# Side-chain changes in a nanobody against a uridine/cytidine kinase

The target was a uridine/cytidine kinase from Cytophagales.

Target sequence: MLTLRYNYFEIIIPQSLYFNILSELCRNSKTKFYQVKPNQKPFIIGITGGSASGKTMFLNQLLKSFLQDEICLISQDNYYRNRKDQEVDAHGYINFDDPKSLDLHQYALDVQTIHAGKSFQKLEYTFNNPNIVPTMMTFEPKPIIVVEGLFVLYYKEIADSLDLKIFIDAKCKLRLDRRIKRDGQERGYGEVEEVIYRWNNHVEPAFQKYVKPYRKHSDIVIPNNVHFEKGLEVLVGYLRSKI

Starting nanobody, numbered sequentially along the chain: EVQLVESGGGLVQPGGSLRLSCAASGFTLTSDDNIHWVRRAPGKGEELVARLVLLLGITYYADSVKGRFTISADISKNTAYLQMNSLRVEDTAVYYCARREVDIRRKSGGHGFYHWGQGTLVTVSS

This is the structural model for those sequences.
């Protein structure tokens, strides 16, 4: 039995299957799993929502609802400028919720590239974490393209490229509570004061300025105060018709 | 240790039926899981046979098996199933269960990856 490590999780596979899986992973997405019609124009959806609105969980489930060959995600998280090029506020924190923290122009160009049916490569952004070796990511055109981030409805060059605009909505208090829980668990240090500082000074001001005003420009608002399952089901059903 | 263990394979005559099981251990199946059945026939590549999106109850089947195979899961038994009816010689293969994980916050994770079982052999012959 061979252990294969991929994307920070272990995969235990039989040796006889190991070779075939490596072969499939190294080939074009045109495998036996691939059911996409040839020469189909990509359908591009944009997904935004405030920090801790449940957008990450929604996106994970959306991607799971399709085959790998059917859907491609282009996340805003890969377009942060290098830490050394970031502005630092009066308390020594980088405001990652400011549009200036990102290369949105390059993001828009990459979206246009994939929309035109061309692949592109991008080096993984790791927030300069010394414990992570960046990998070269390849983005290939698929029938469904998902563009996600805080600014995808705000930034006109991106927003104008979208065929469908989706807003994941949650109440402010609920988003803050979720953020405190998430950051305490993920960071391991549990400093509530830092999370609240970032919320009050970066997250919520950015939401009010760059995210909330563009809710009215969305085609679909999906609430996530309790769960998003019915909204996701409707979206998946509609997207199936575009494949 | 995270494992998927397939069982229920064997020899069956054309037109017969088998039910494959995929028992999860080292983790608990939840409604967030996505289960695949993949088969590898002798001398051929892998074919996705069936897929179940547990959260939405959505299923996908290869054209070659539609109407004959049914994928399901029982979370309380931590087990997924493939019911195979009206079996044909062409269905002879090693059948693998797979669970797909996706975590978009991992920078290399947008494509996801699979946890695979060891496989169970299904032979359909007279």
């Amino acid at each position: 039995m061979l252990t294969l490590r991929y994307n920070y999780f272990e995969i235990i596979i039989p040796q006889s299957l190991y070779f075939n899986i490596l072969s499939e992973l190294c080939r074009n997405s045109k495998t036996k799993f691939y059911q996409v019609k040839p020469n189909q124009k990509p359908f591009i959806i944009g997904i935004t929502g405030g920090s801790a609105s449940g957008k990450t969980m929604f996106l994970n489930q959306l991607l799971k609802s399709f085959l790998q060959d059917e859907i491609c995600l282009i996340s805003q998280d890969n377009y942060y400028r290098n830490r050394k090029d970031q502005e630092v506020d009066a308390h020594g924190y980088i405001n990652f919720d400011d549009p200036k923290s990102l290369d949105l122009h390059q993001y828009a160009l990459d979206v246009q590239t994939i929309h035109a049916g061309k692949s592109f490569q991008k080096l993984e952004y790791t927030f300069n974490n010394p414990n992570i070796v960046p990998t070269m990511m390849t983005f290939e055109p698929k029938p469904i393209i998902v563009v996600e981030g805080l600014f995808v409805l705000y930034y006109k060059e991106i927003a104008d490229s979208l065929d469908l605009k989706i807003f994941i909505d949650a109440k402010c208090k609920l988003r803050l509570d979720r953020r405190i829980k998430r950051d305490g668990q993920e960071r391991g240090y549990g400093e509530v004061e830092e999370v609240i500082y970032r919320w009050n000074n970066h997250v919520e001001p950015a939401f009010q300025k760059y995210v909330k005003p563009y809710r009215k420009h969305s085609d679909i608002v999906i609430p996530n105060n309790v769960h998003f399952e019915k909204g996701l089901e409707v979206l998946v059903g509609y997207l199936r018709s575009k494949i | 240790e995270v494992q998927l263990v397939e069982s229920g394979g064997g020899l069956v005559q054309p037109g017969g039926s088998l039910r494959l099981s995929c028992a999860a251990s080292g983790f608990t199946l939840t409604s967030d899981d996505n289960i695949h059945w993949v088969r590898r026939a002798p001398g051929k590549g892998e074919e996705l046979v069936a897929r179940l999106v547990l959260l939405l109850g959505i299923t996908y089947y290869a054209d070659s098996v539609k109407g004959r195979f049914t994928i399901s899961a029982d979370i309380s038994k931590n087990t997924a199933y493939l019911q195979m009816n009206s079996l044909r010689v062409e269905d002879t293969a090693v059948y693998y269960c797979a669970r797909r994980e996706v975590d978009i916050r991992r920078k290399s994770g947008g494509h996801g990856f699979y946890h695979w079982g060891q496989g169970t052999l299904v032979t359909v012959s007279s």

All structures and outcomes were computed rather than measured, with each effect judged by comparing predicted interfaces.

## Design 1: R106H

R106H, in the binder's CDR3, ranked far lower than the starting design. Arg106 had made no consistent contact with the target, yet with histidine there the nanobody could not be placed reliably. The contacts did not explain the loss.

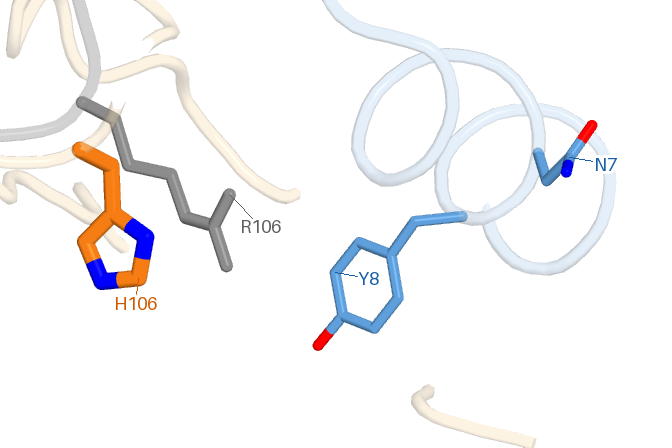
R106H near target Asn7 and Tyr8, with the old side chain in gray, the new one in orange and target residues in blue. Each close-up shows one of several predicted models, with close polar atoms joined by dashes; the text goes by what most predictions agree on, which may be fewer bonds.

## Design 2: V102W

With V102W in CDR3, the modelled interface deteriorated sharply. Valine had packed against target Leu63 and Lys64, whereas tryptophan gave no dependable pose. The large indole ring probably could not fit where a small, branched side chain had rested on the helix.

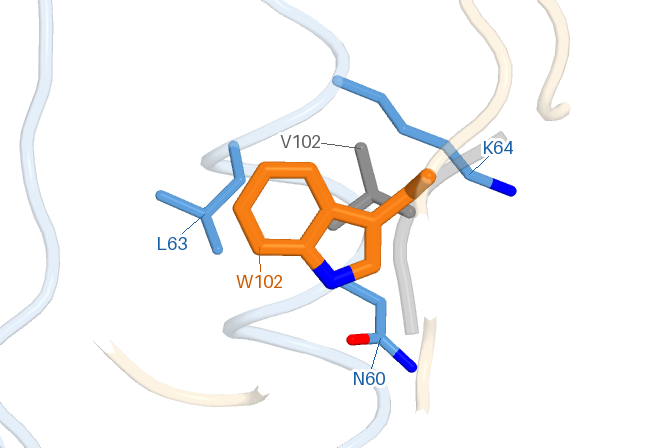
V102W beside target Asn60, Leu63 and Lys64.

## Design 3: L55H

The CDR2 change L55H was predicted to weaken binding greatly. Leucine had lain against target Gln61 and Glu229, and histidine left the binding geometry uncertain. Both target residues have polar tips on nonpolar stems, and a polar imidazole may have covered those stems less well.

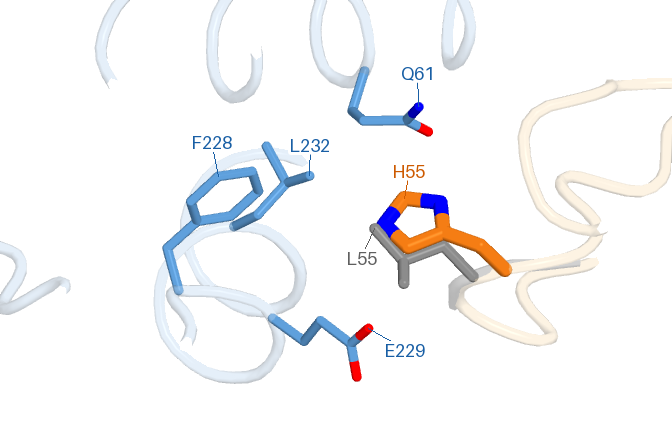
L55H among target Gln61, Phe228, Glu229 and Leu232.

## Design 4: V53E

V53E, also in CDR2, ranked lower than the start. Valine had packed against target Ser65, but the glutamate variant had no trustworthy pose. Burying a carboxylate is costly unless polar partners replace the water around it, which may have been the difficulty here.

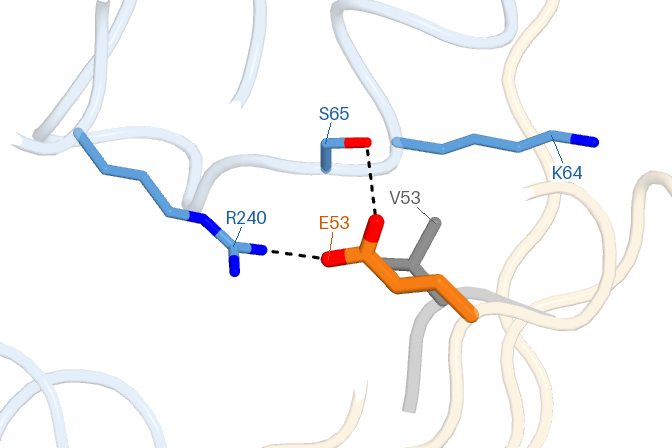
V53E near target Lys64, Ser65 and Arg240.

## Design 5: R106L

The modelled interface became much worse with R106L in CDR3. Arginine had no persistent target partner to lose, yet leucine, like histidine, left the complex poorly defined. Arginine's length or charge may have supported the loop's shape, although the contacts offered no evidence of this.

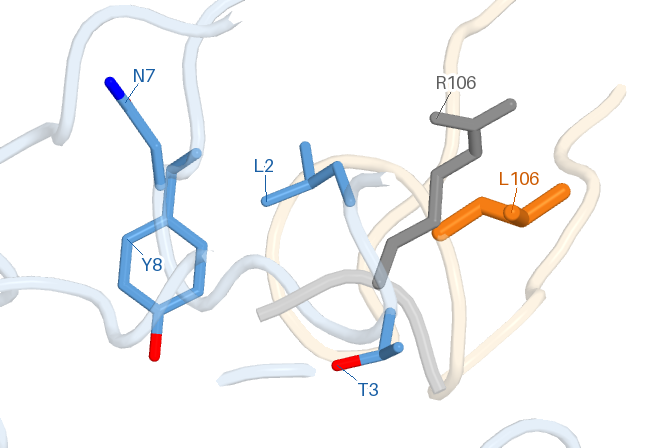
R106L near target Leu2, Thr3, Asn7 and Tyr8.

## Design 6: N34S

N34S, in CDR1, left the ranking about the same. Asparagine had packed against target Lys64 and hydrogen-bonded to its backbone, while the shorter serine only grazed it. The pose shifted, and binder Ile104 stopped packing against target Asn60. These contacts appeared dispensable, but the change brought no gain and was not kept.

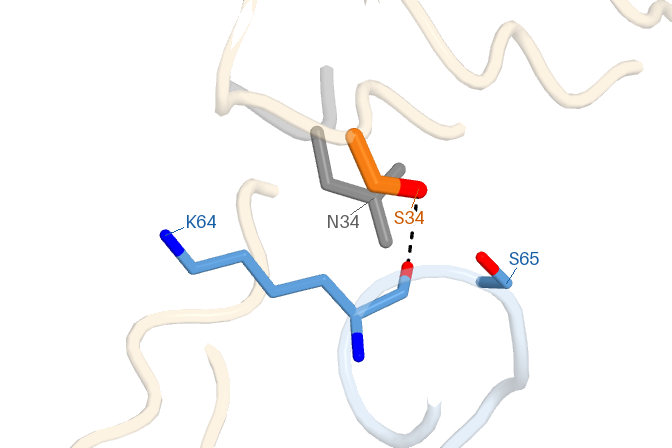
N34S beside target Lys64 and Ser65.

## Design 7: V102D

A large loss of binding was predicted for V102D in CDR3. Valine's packing against target Leu63 and Lys64 gave way to an unreliable pose. Together with the tryptophan result, this suggested that the site needed a side chain both compact and nonpolar. The start remained the best design so far.

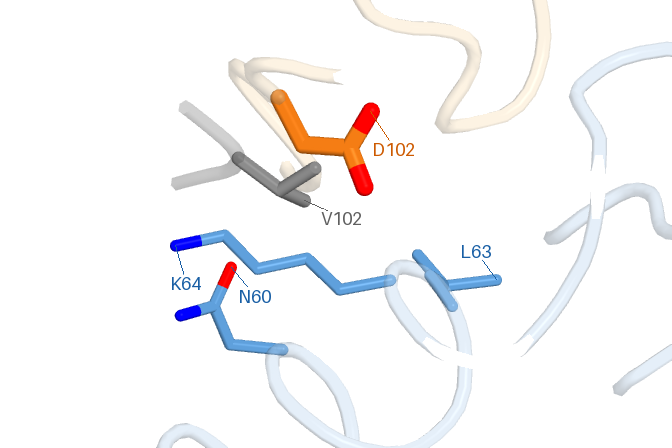
V102D beside target Asn60, Leu63 and Lys64.

## Design 8: H111Y

With H111Y in CDR3, the modelled interface improved, and the change was carried forward. Histidine had lacked a regular partner. Tyrosine packed against target Tyr8, Phe9, Leu73 and Met137 and hydrogen-bonded to the Leu73 backbone, while its own backbone bonded to that of Tyr8. A larger ring tipped with a hydroxyl plausibly suited this hydrophobic patch and its accessible backbone.

As the pose shifted, binder Glu46 met target Glu24, and binder Arg100 and Val102 met target Phe9. Packing was lost between binder Arg100 and target Gln68, and between binder Ile104 and target Asn60.

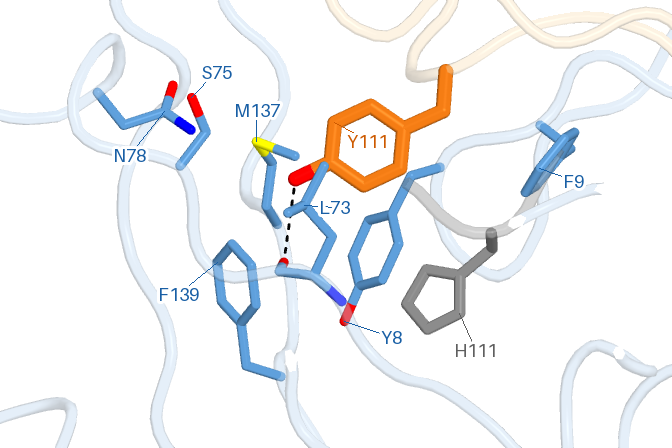
H111Y among target Tyr8, Phe9, Leu73 and Met137, with the old binder laid onto the new pose.

## Design 9: G112Y

Adding G112Y next to it in CDR3 was predicted to strengthen binding, giving a new best design so far. Glycine had offered only a hydrogen bond between its backbone and that of target Glu10. Tyrosine instead packed against target Leu63 and Gln68, probably filling space that glycine could not.

The pose moved again. Binder Lys107 gained packing with target Ile132 and a hydrogen bond to the backbone of target Tyr125, and binder Ser108 bonded to the backbone of target Val133. Binder Arg40, Arg51 and Tyr96 lost contacts, so the gain may have reflected the whole rearrangement.

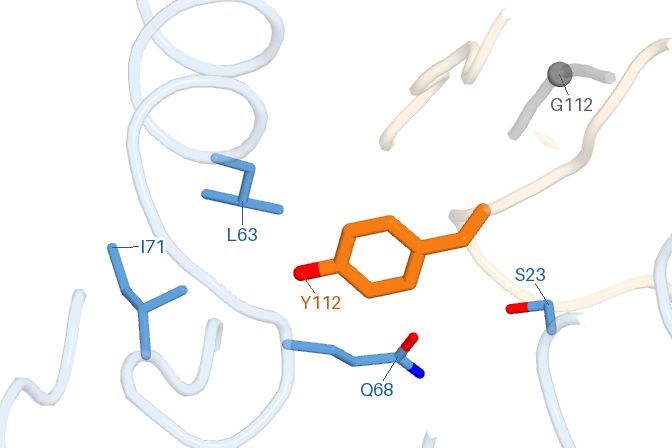
G112Y near target Ser23, Leu63, Gln68 and Ile71, with the old binder laid onto the new pose.

## Design 10: I58H

I58H, in CDR2, ranked higher and was kept. Isoleucine had only brushed target Ser65 and Val236, and histidine touched target Glu233 and Val236 just as lightly, so the local contacts explained little. Elsewhere, binder Leu48 gained packing against target Leu67, and binder Arg51 recovered a hydrogen bond to the backbone of target Ser65. Binder Val53 and Val102 lost contacts with target Ser65 and Asn60, respectively.

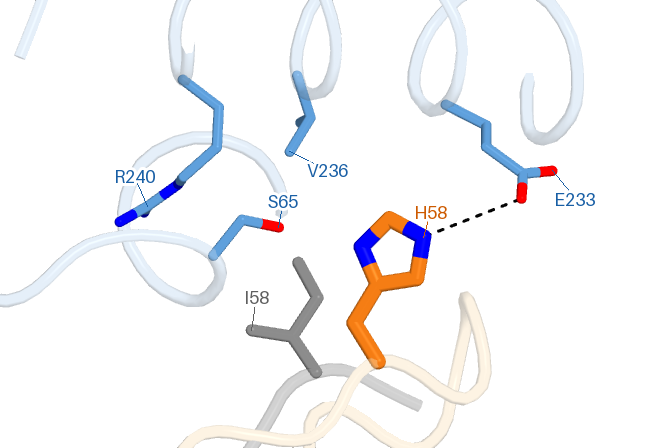
I58H near target Ser65, Glu233, Val236 and Arg240.

## Design 11: L55T

The modelled interface deteriorated severely with L55T in CDR2, and leucine stayed. Unlike leucine, which packed against target Gln61 and Glu229, threonine held no lasting contact, presumably because it was too short. In the shifted pose, binder Leu48 left target Leu67, and binder Arg51 lost its hydrogen bonds to the target backbone at Lys64 and Ser65. A new bond from binder Arg100 to the backbone of target Leu63 did not compensate.

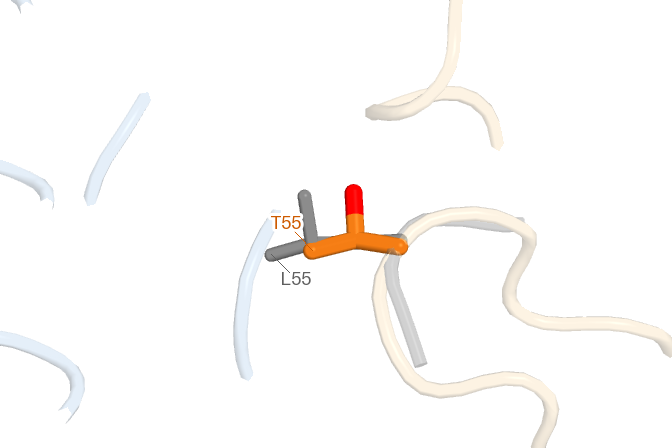
L55T with the old binder laid onto the new pose and no target residue close enough to be drawn.

## Design 12: L55Y

L55Y ranked higher than the best design so far and took its place. Tyrosine preserved leucine's packing against target Gln61 and Glu229 and extended it to Phe228 and Leu232. Binder Asp32 gained a hydrogen bond to target Gln61, while binder Arg51 stopped packing against target Phe66. Given the histidine and threonine results, reach and a broad nonpolar surface seemed to matter more than simply having a ring.

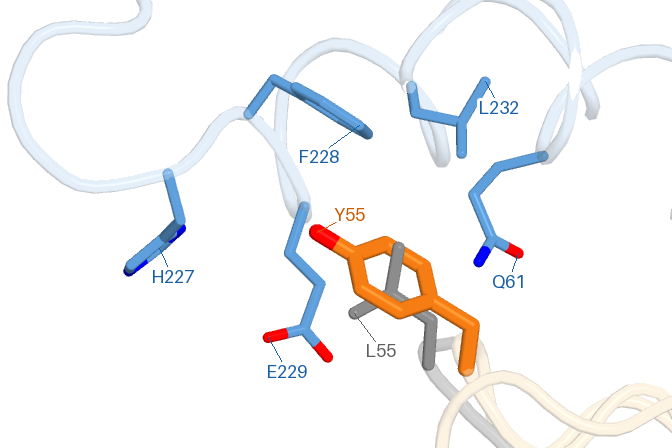
L55Y among target Gln61, His227, Phe228, Glu229 and Leu232.

## Design 13: R100E

The CDR3 charge reversal R100E was predicted to weaken binding and was dropped. Arginine had hydrogen-bonded to the backbone of target Phe66, whereas glutamate merely skimmed target Lys64 and Gln68. A carboxylate cannot donate a hydrogen bond to a backbone carbonyl, a likely reason for the loss. The pose also shifted, moving binder Arg51's backbone partner from target Ser65 to Phe66 and separating binder Leu48 from target Leu67.

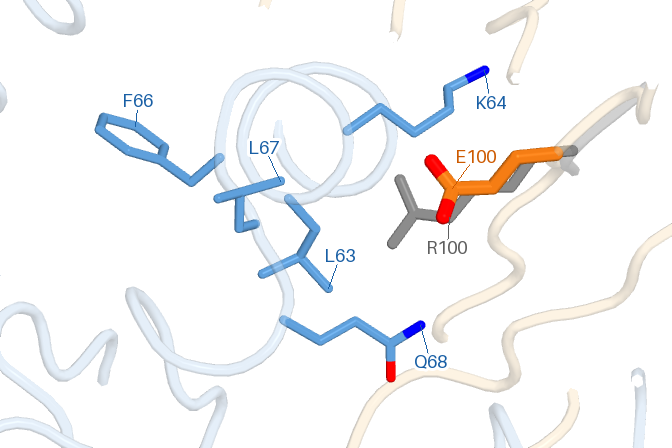
R100E near target Leu63, Lys64, Phe66, Leu67 and Gln68.

## Design 14: K107R

Predicted binding was essentially unchanged by K107R in CDR3, so lysine was retained. Both residues packed against target Glu124, Thr126 and Ile132 and hydrogen-bonded to the backbone of target Tyr125. Arginine added a salt bridge to target Asp77, whose benefit may have been offset by the cost of stripping water from the charges.

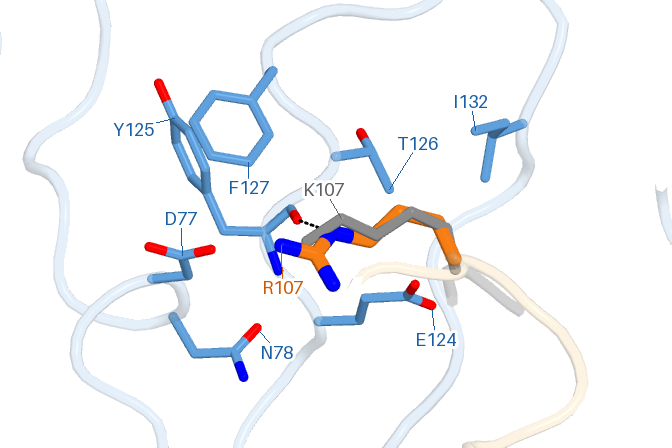
K107R among target Asp77, Glu124, Tyr125, Thr126 and Ile132.

## Design 15: K107E

K107E ranked far lower and was not kept. Glutamate lost lysine's contacts with target Glu124, Tyr125, Thr126 and Ile132, making only glancing contact with target Leu63 in an altered pose. Binder Ile104 and Arg105 lost hydrogen bonds to target Asn60 and Thr56, respectively. Since lysine and arginine served about equally well, repulsion from target Asp77 and Glu124 was a plausible cause.

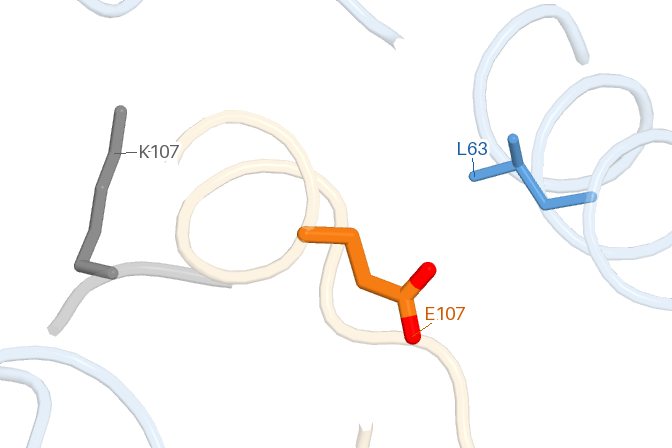
K107E near target Leu63, with the old binder laid onto the new pose.

## H111Y, G112Y, I58H and L55Y together

The best design overall was design 12, which carried H111Y, G112Y, I58H and L55Y. It ranked far higher than the start, and its interface was predicted with confidence.

Final sequence: EVQLVESGGGLVQPGGSLRLSCAASGFTLTSDDNIHWVRRAPGKGEELVARLVLYLGHTYYADSVKGRFTISADISKNTAYLQMNSLRVEDTAVYYCARREVDIRRKSGGYYFYHWGQGTLVTVSS

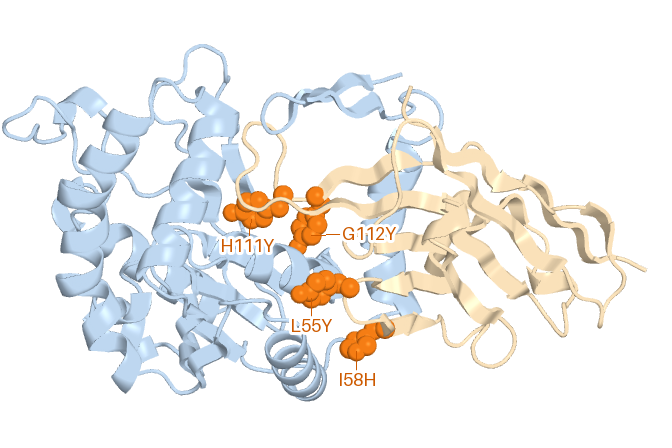
The final complex, with the target in pale blue, the binder in pale orange and the side chains that differ from the start as orange spheres.

## What the predictions favored

The favored nanobody gathered its loops around the target's largely helical stretch from Thr56 to Gln68. Binder Asp32, Arg51, Arg100 and Ile104 made hydrogen bonds there, often involving backbone, while Val102 supplied compact nonpolar packing.

The predictions favored tyrosine at binder positions 55, 111 and 112. In the final model, Tyr55 spanned target Gln61 and the surface around Phe228 and Leu232, Tyr111 covered target Leu73 and Met137, and Tyr112 lay against target Leu63 and Gln68. Histidine was preferred to isoleucine at binder position 58, where it ultimately hydrogen-bonded to target Glu233.

Long, positive side chains suited CDR3: arginine at 100, lysine or arginine at 107, and arginine at 106 despite its lack of steady contacts. Binder Arg105 formed salt bridges with target Asp77 and Glu148, and framework residues Leu48 and Trp116 added hydrophobic packing, though none of these three was varied.

The predictions disfavored negative charge at binder positions 53, 100, 102 and 107, a bulky ring at 102, smaller polar residues at 55, and histidine or leucine at 106.